Target, a MarR-family DNA-binding transcriptional regulator from Aerococcaceae: MLYHLKKTIHQAEQLKMRYAKCHDYTHLDGPQGHVIMYLYCHREKPVFQKDIEDHLKISKSVASNLIQRMKRNGFIETRPYPEDKRHKVIQLTSLGIEKSMRIEDFISKVRTALLENISPEEICLIHKIFSQIDRNIIKANQMLDKKEEVHD

Starting binder, a nanobody (VHH): QVQLVESGGGLVQAGGSLTLSCVASGRTSIPGAMGWFRQAPGKEREFVAAIGLSFGTTNYADSVKGRFTISRDDAKNTVYLQMNSLKPEETAVYYCAAGVYYSDILRGSGINYWGQGTQVTVSS

Structure prediction before any mutation:
């Protein structure tokens, strides 16, 4: 089971990469694309650099460099936050919004191809099975943590 | 082979609220995006709201922004439209739509599946 699962995940990632090349999407299949989608989904609230750091789990310097690159590419803009000028609000440009729609369509195409001939009921069952596996992994790790404490 | 079934329509007074539901079922894969359209008597079908099922990306017609919310429940294969502060001009048959592309739902073209529709009537 585990070997087969690893192989399937690897093949799905390879397929995603092939789709990205065929649709000229390789430049958005990474951190910039993740930020674009985060900003689009949270566009009704102010978003700050710290939010991006937390969402992507990256350092302040990595986030700062990413933001500068995205500004240079025209995907985002920054403005001083009126209520606290020390913070800058990060927003999508019109180009950034356009890219968010393209990213959604790209992932929807990949998802549709992967899930072809899998019924909604089968998808629900898969979610249930993986939820139980996740709980079993947590339990097993907790038991191993207790053993490591005793033998240390 | 995806079947879409709407529910939750009915009669409501102006200023009131309704929640529409659309359940996707069938033997084939679930869609990549879903949305809501509406058609008033004598008018063309118009876009109301869309949701991308990968990221939960949403978009709304300008006339409903701030009042309507589209959402999903993946465990039930259901998409909802919460409609608040309803106006008499929003009286229409509301249709669920599904397709591969989020952008197709926004355009109202290339849509693979349509529901039968549910009537919403807003009295003054």
């Amino acid at each position: 089971m585990l070997y087969h699962l690893k192989k399937t995940i690897h093949q799905a990632e390879q397929l995603k990469m092939r789709y990205a090349k065929c649709h000229d999407y390789t430049h958005l299949d990474g951190p910039q694309g993740h930020v674009i989608m985060y900003l689009y989904c949270h566009r009704e609230k102010p978003v700050f650099q710290k939010d991006i750091e937390d969402h992507l789990k990256i350092s302040k310097s990595v986030a700062s460099n990413l933001i500068q690159r995205m500004k240079r590419n025209g995907f985002i803009e920054t403005r001083p936050y009126p209520e606290d000028k020390r913070h800058k609000v990060i927003q999508l440009t019109s180009l950034g919004i356009e890219k968010s729609m393209r990213i959604e369509d790209f992932i929807s195409k990949v998802r549709t191809a992967l899930l072809e001939n899998i019924s909604p009921e089968e998808i629900c069952l898969i979610h249930k099975i993986f939820s139980q596996i996740d709980r079993n992994i947590i339990k097993a790790n907790q038991m191993l943590d207790k053993k490591e404490e005793v033998h240390d | 082979q995806v079947q879409l079934v709407e529910s939750g329509g009915g009669l409501v007074q102006a200023g009131g609220s309704l929640t529409l539901s659309c359940v996707a079922s069938g033997r084939t894969s679930i869609p990549g995006a879903m949305g809501w359209f509406r058609q008033a008597p004598g008018k063309e079908r118009e876009f109301v709201a869309a949701i991308g099922l990968s990221f939960g990306t949403t978009n709304y017609a300008d006339s409903v922004k701030g009042r309507f919310t589209i959402s999903r429940d993946d465990a039930k294969n259901t998409v909802y439209l919460q409609m608040n502060s309803l106006k008499p001009e929003e009286t229409a048959v509301y249709y669920c739509a599904a397709g591969v592309y989020y952008s197709d739902i926004l355009r109202g073209s290339g849509i693979n599946y349509w529901g039968q529709g549910t009537q919403v009537t807003v009295s003054s």

The site is mostly helical. The binder's CDR2 lies against target M37, Y40, I103, E104 and I107, CDR3 sits around target D105, and CDR1 reaches target R111 and P120. Numbering is sequential along each chain, not an antibody scheme, and every substitution is in the binder. All structures and binding outcomes here are computed, not measured. Each variant is built on and compared with the reference, the best design so far.

## F55L/T57S

In CDR2, F55 rests against target M37, I103, E104 and I107, while T57 touches target Y40 and hydrogen-bonds to E104. Engineered into the starting design, the pair tightens predicted binding and is carried forward. Both residues keep their partners and add backbone hydrogen bonds to target E104, and binder Y102 now bonds to target Y40. Smaller side chains may let the loop settle closer.

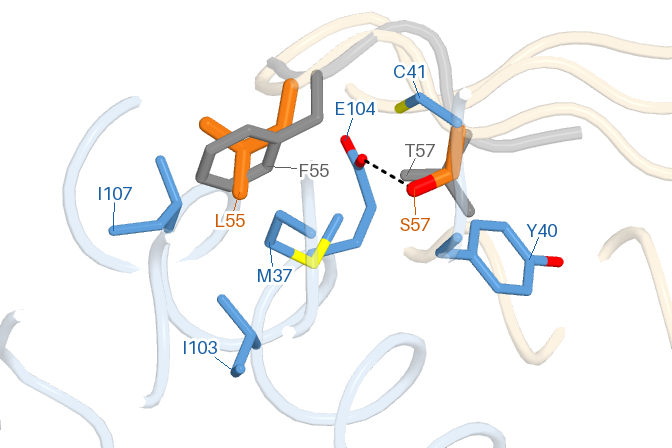
F55L/T57S by target M37, Y40, I103, E104 and I107, with old side chains gray, new ones orange and target residues blue. The close-ups each come from a single predicted structure, whose polar contacts are dashed; the description keeps to bonds found in a majority of the models.

## V100I/Y102E

In CDR3, V100 grazes target S108 and T112, while Y102 contacts target Y40, M101, E104 and D105. What this pair does is sharply reduce predicted binding. No reliable pose emerges. Glutamate probably suits the acidic target E104 and D105 poorly.

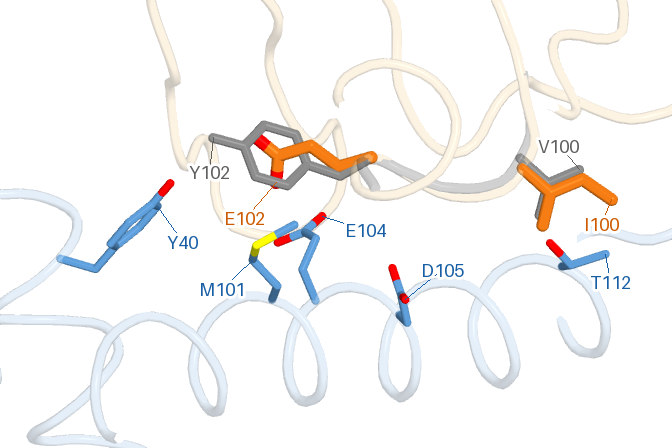
V100I/Y102E by target Y40, M101, E104, D105 and T112.

## V100S/L106S

V100 is peripheral, and L106, also in CDR3, leans on target M101. The predicted outcome is a gain of affinity, making this the reference. Neither serine makes much contact, but binder Y101 now reaches target K109, and binder S103 reaches target M101. Trimming bulk may help these neighbors seat.

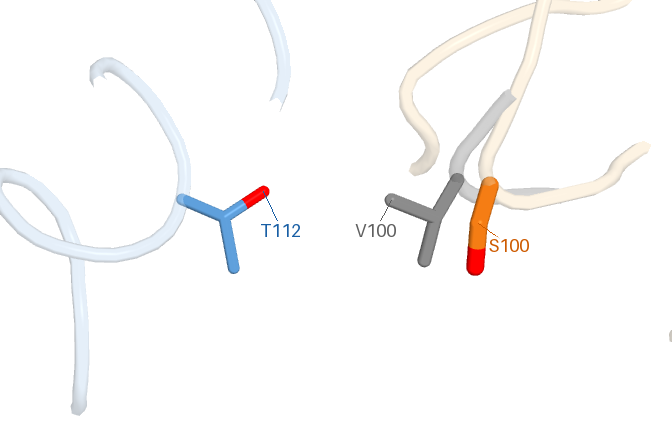
V100S by target T112.

## P31T/L55W

The backbone of CDR1's P31 bonds to target R111, and L55 occupies the hydrophobic patch around target I103. The variant is modelled to associate less readily than the reference. T31 gains contacts, but W55 trades packing against target I103 and E104 for H34. Tryptophan may be too large here.

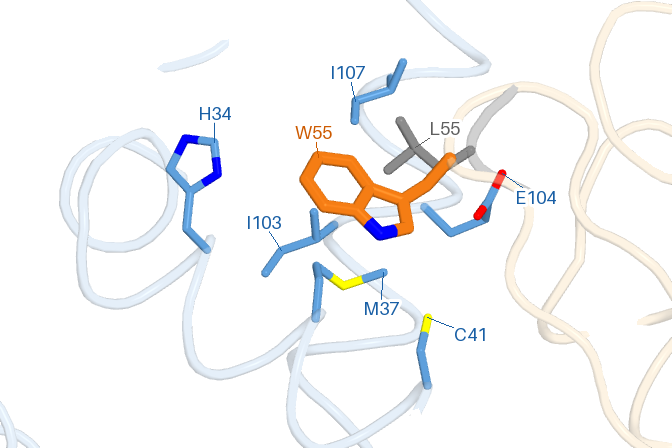
L55W by target H34, M37, I103, E104 and I107.

## L55F/Y102F

L55 fills that same patch, and Y102 hydrogen-bonds to target Y40. Assessed computationally, this binder falls far short of the reference. F55 keeps leucine's contacts, whereas F102 loses target Y40. The missing hydroxyl is a plausible cause, though phenylalanine at 55 may contribute.

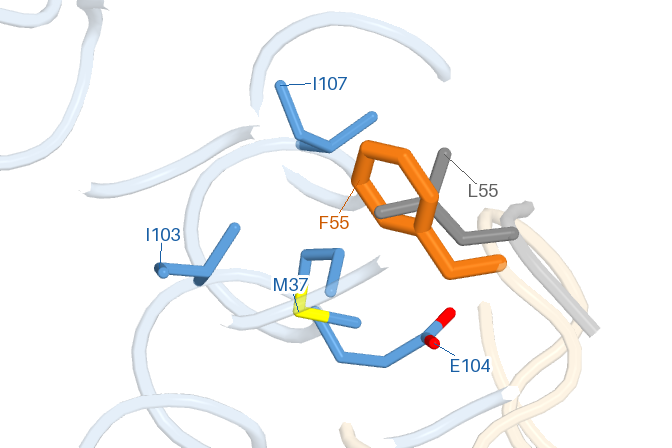
L55F by target M37, I103, E104 and I107.

## S29W/P31L

In CDR1, S29 only brushes target L115 and I118, and P31 holds target R111 through its backbone. Together, the substitutions tighten predicted binding and join the reference. W29 lies along target L115 through I118 and makes a backbone hydrogen bond to T112, while L31 keeps proline's bond. The broad indole probably covers surface that serine cannot.

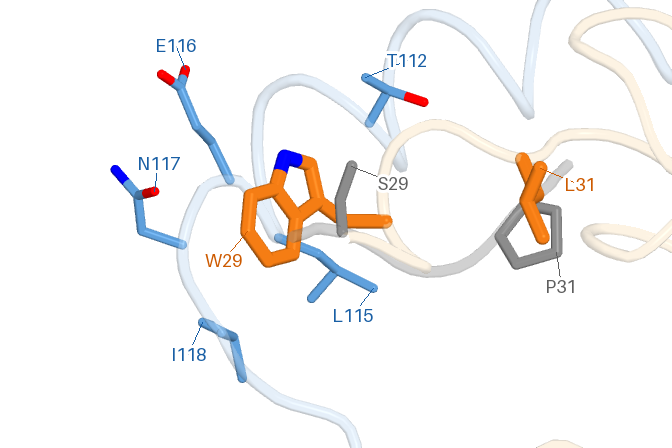
S29W/P31L by target T112 and L115 through I118.

## I30L/Y101R

I30 in CDR1 skims target T112, and Y101 in CDR3 rests against target D105 and K109. The effect is to reduce predicted binding greatly. Neither new residue holds a steady contact, and binder T28 and W29 lose target P120 and I118, respectively. Altered branching at 30 may shift CDR1.

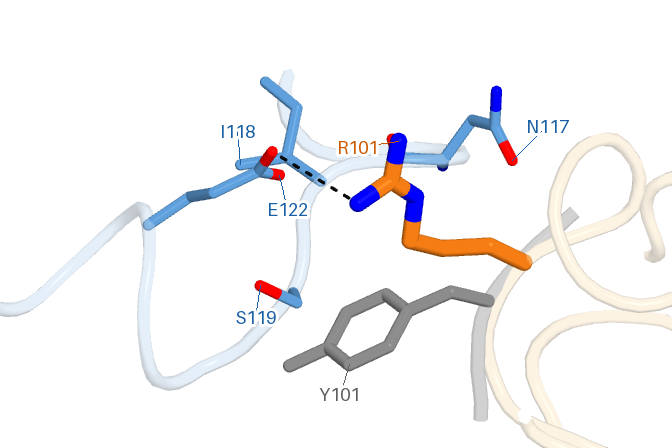
Y101R with target N117, I118, S119 and E122, the old binder overlaid on the new pose.

## Y101R/N112D

Y101 touches target D105 and K109, while N112, also in CDR3, has no stable partner. The prediction is essentially no change in affinity, so the reference stays. R101 forms a salt bridge with target D105 but leaves K109, perhaps an even trade. This casts suspicion on I30L in the previous variant, unless N112D compensates here.

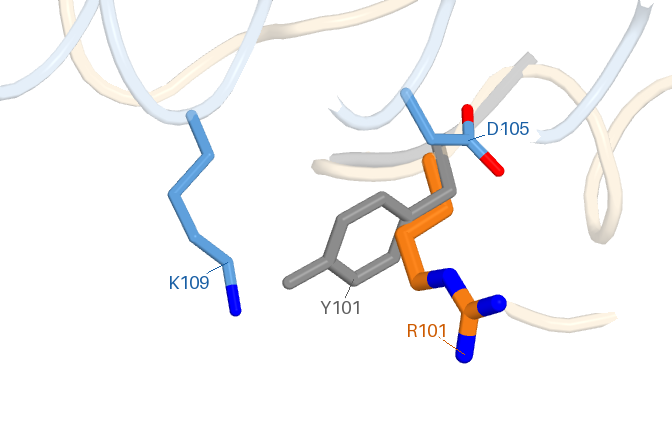
Y101R by target D105 and K109.

## N59S/S103P

N59 in CDR2 hydrogen-bonds to target R43, and S103 in CDR3 grips target D105 with both backbone and hydroxyl. This variant is expected to associate far less readily than the reference. Its placement is uncertain. Proline has neither an amide hydrogen nor a hydroxyl, which likely breaks that grip.

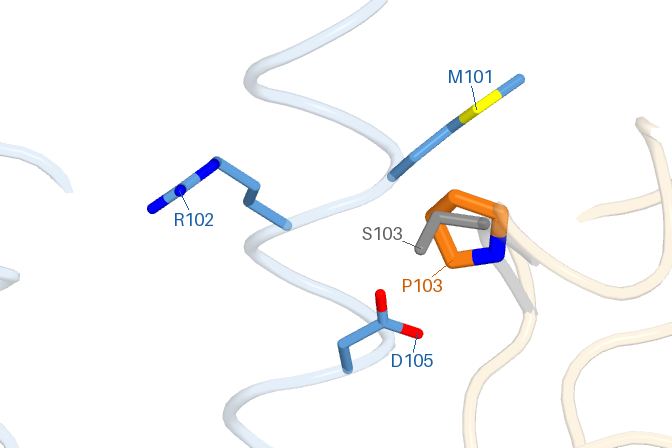
S103P overlaid on the reference pose, by target M101, R102 and D105.

## G32T/Y101N

G32 in CDR1 lightly touches target E104 and S108, and Y101 spans target D105 and K109. In the models, the binder badly underperforms the reference. T32 meets target S108, N101 retains only target D105, and binder G56 loses its bond to target E104. Added bulk at 32 may displace neighboring loops.

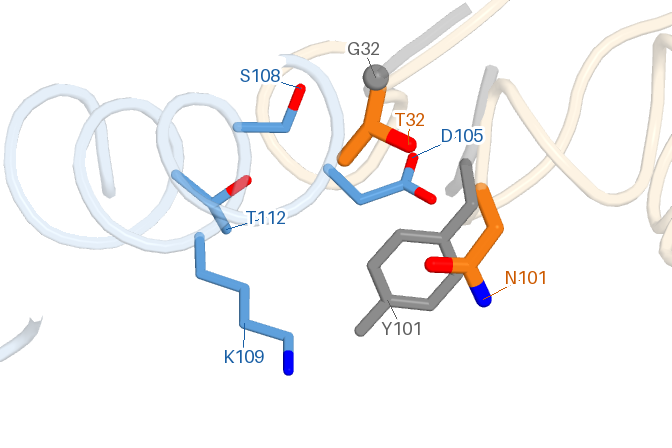
G32T/Y101N by target D105, S108, K109 and T112.

## S54I/Y102R

S54 in CDR2 hydrogen-bonds to target E104 and S108, and Y102 to target Y40 and D105. Built into the reference, the pair greatly loosens predicted binding. No dependable pose results. Isoleucine cannot make serine's side-chain bonds and arginine lacks tyrosine's ring, so either could be responsible.

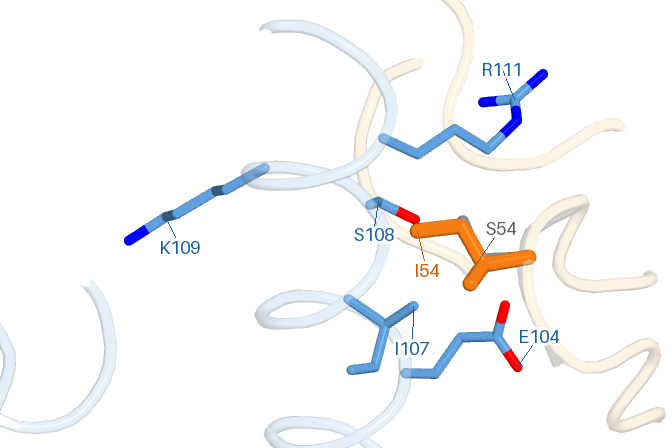
S54I overlaid on the reference pose, by target E104, I107, S108 and R111.

## L31F/L53R

L31 and CDR2's L53 make backbone hydrogen bonds to target R111 and E104, respectively. What these changes do is cut predicted binding steeply. Both bonds disappear, and R53 lies against target R111, where the positive charges probably repel.

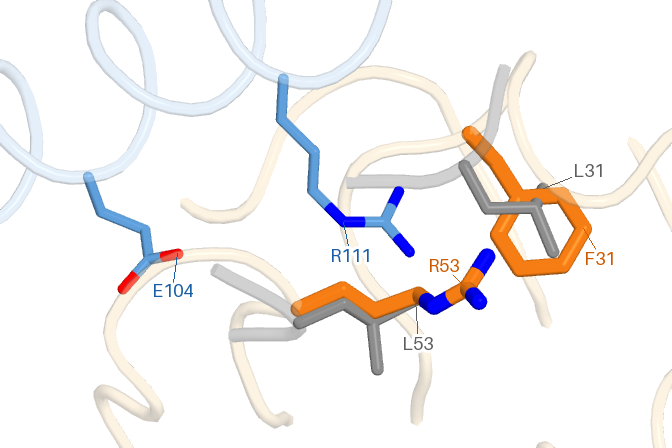
L31F/L53R by target E104 and R111.

## S54M/T58W

S54 bonds to target S108, and the backbone of nearby T58 to target R43. The computed outcome is a loss of affinity. M54 reaches target R111 but gives up hydrogen bonding to S108, while W58 adds target Y40 and C41. Binder W29 also loses target T112 and E116. Extra packing apparently cannot repay these losses.

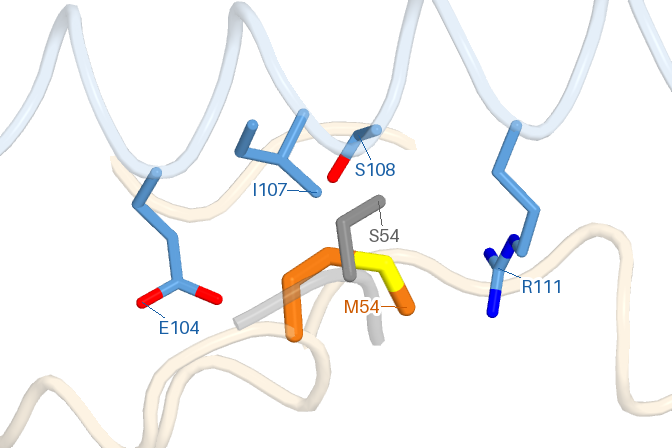
S54M by target E104, I107, S108 and R111.

## S54E/S103L

The hydroxyls of S54 and S103 bond to target S108 and D105, respectively. The variant is predicted to associate much less readily than the reference. It has no clear pose. Both hydroxyls are gone, and glutamate may be repelled by target E104.

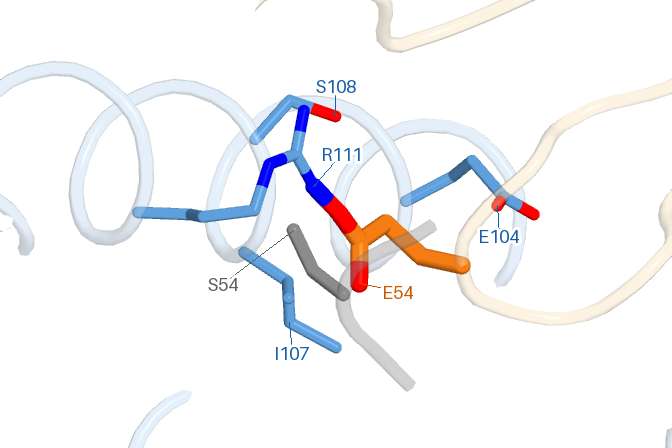
S54E by target E104, I107, S108 and R111.

## G26Y/Y102E

G26 in CDR1 just reaches target P120, while Y102 nestles among target Y40, M101 and E104. On computed binding, this design trails the reference by far. It cannot be placed reliably. Y102E has now fared poorly with different companions, suggesting that an acid is unwelcome here.

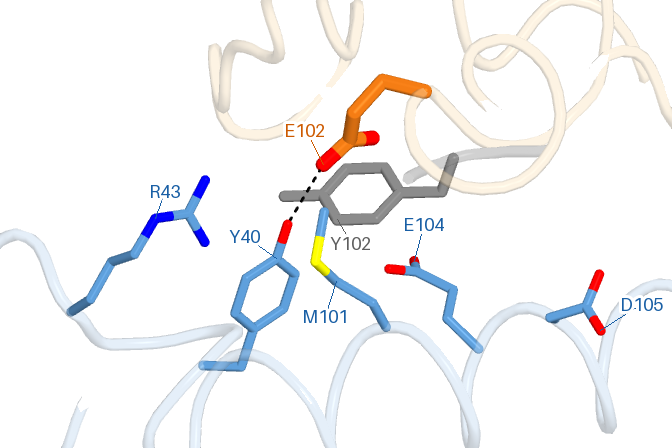
Y102E by target Y40, M101, E104 and D105.

## S54I/S100G

S54 fits against target I107 and S108, and S100 scarcely meets the latter. Introduced together, the substitutions loosen predicted binding severely. The pose is unresolved. Branched isoleucine may crowd the target helix, and glycine may make CDR3 too flexible.

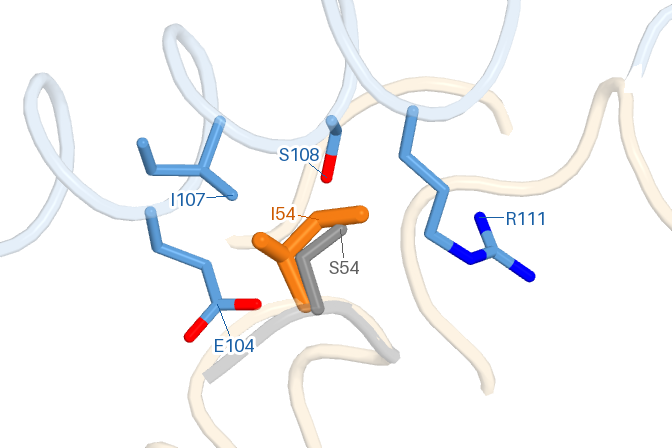
S54I overlaid on the reference pose, by target E104, I107, S108 and R111.

## G52R/Y101F

G52 in CDR2 grazes target E104, and Y101 contacts target D105 and K109. The pair's effect is a large drop in predicted binding. Without a trustworthy pose, contacts cannot explain it, though arginine may simply not fit where glycine sits.

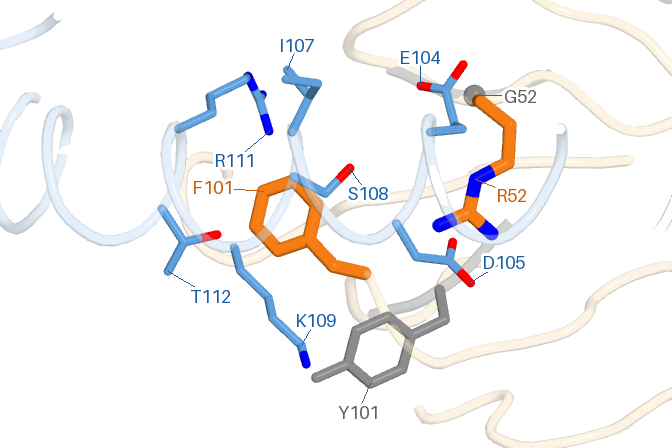
G52R/Y101F overlaid on the reference pose, by target E104, D105, S108 and K109.

## S57R/N59D

S57 hydrogen-bonds to target E104, and N59 to target R43. The predicted outcome is a major loss of affinity. Although the new charges look complementary, no convincing pose forms. Arginine may be too long for serine's close-range bonding.

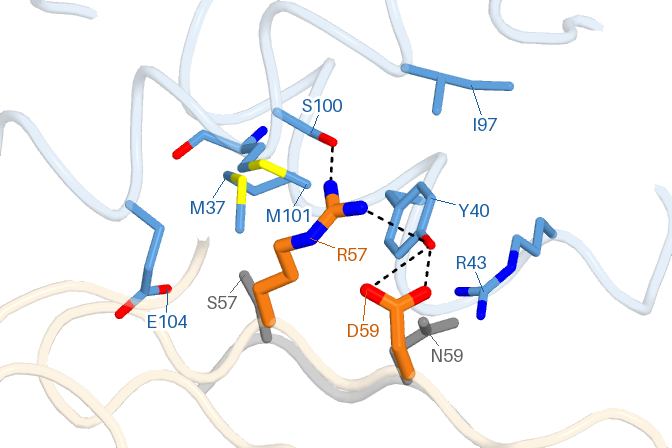
S57R/N59D by target M37, Y40, R43 and E104.

## The resulting design

The best design carries S29W/P31L/F55L/T57S/V100S/L106S. It has a confidently modelled interface and is predicted to bind far better than the start.

Final sequence: QVQLVESGGGLVQAGGSLTLSCVASGRTWILGAMGWFRQAPGKEREFVAAIGLSLGSTNYADSVKGRFTISRDDAKNTVYLQMNSLKPEETAVYYCAAGSYYSDISRGSGINYWGQGTQVTVSS

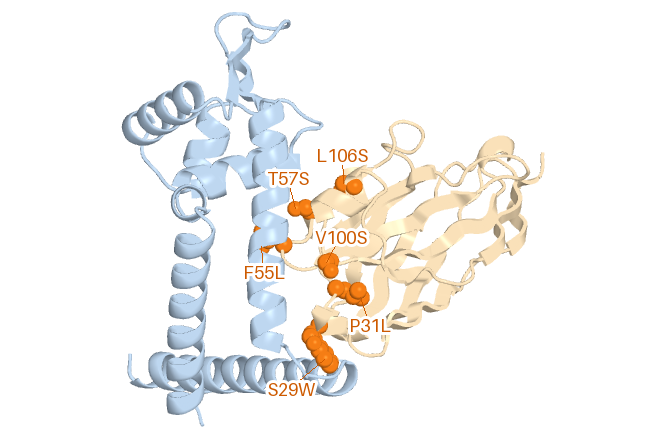
The final complex, with the target pale blue, the binder pale orange and the changed side chains as orange spheres.

## What the target wants

The predictions favor a binder that hydrogen-bonds closely to target E104, D105 and S108. That means small polar side chains at binder 54, 57 and 103, and tyrosine at 102 to reach target Y40. They also favor leucine over aromatics at binder 55, and a broad aromatic at 29 along target L115 to I118. Binder 100 and 106 can be small, while Y101 and N59 supply flanking contacts.

Substitutions come in pairs throughout, so individual roles remain inferences. With that caution, the predictions argue against enlarging the binder's interface serines or its glycines at 32 and 52, replacing its Y102, or putting an acid beside target E104 and D105 or a base beside target R111.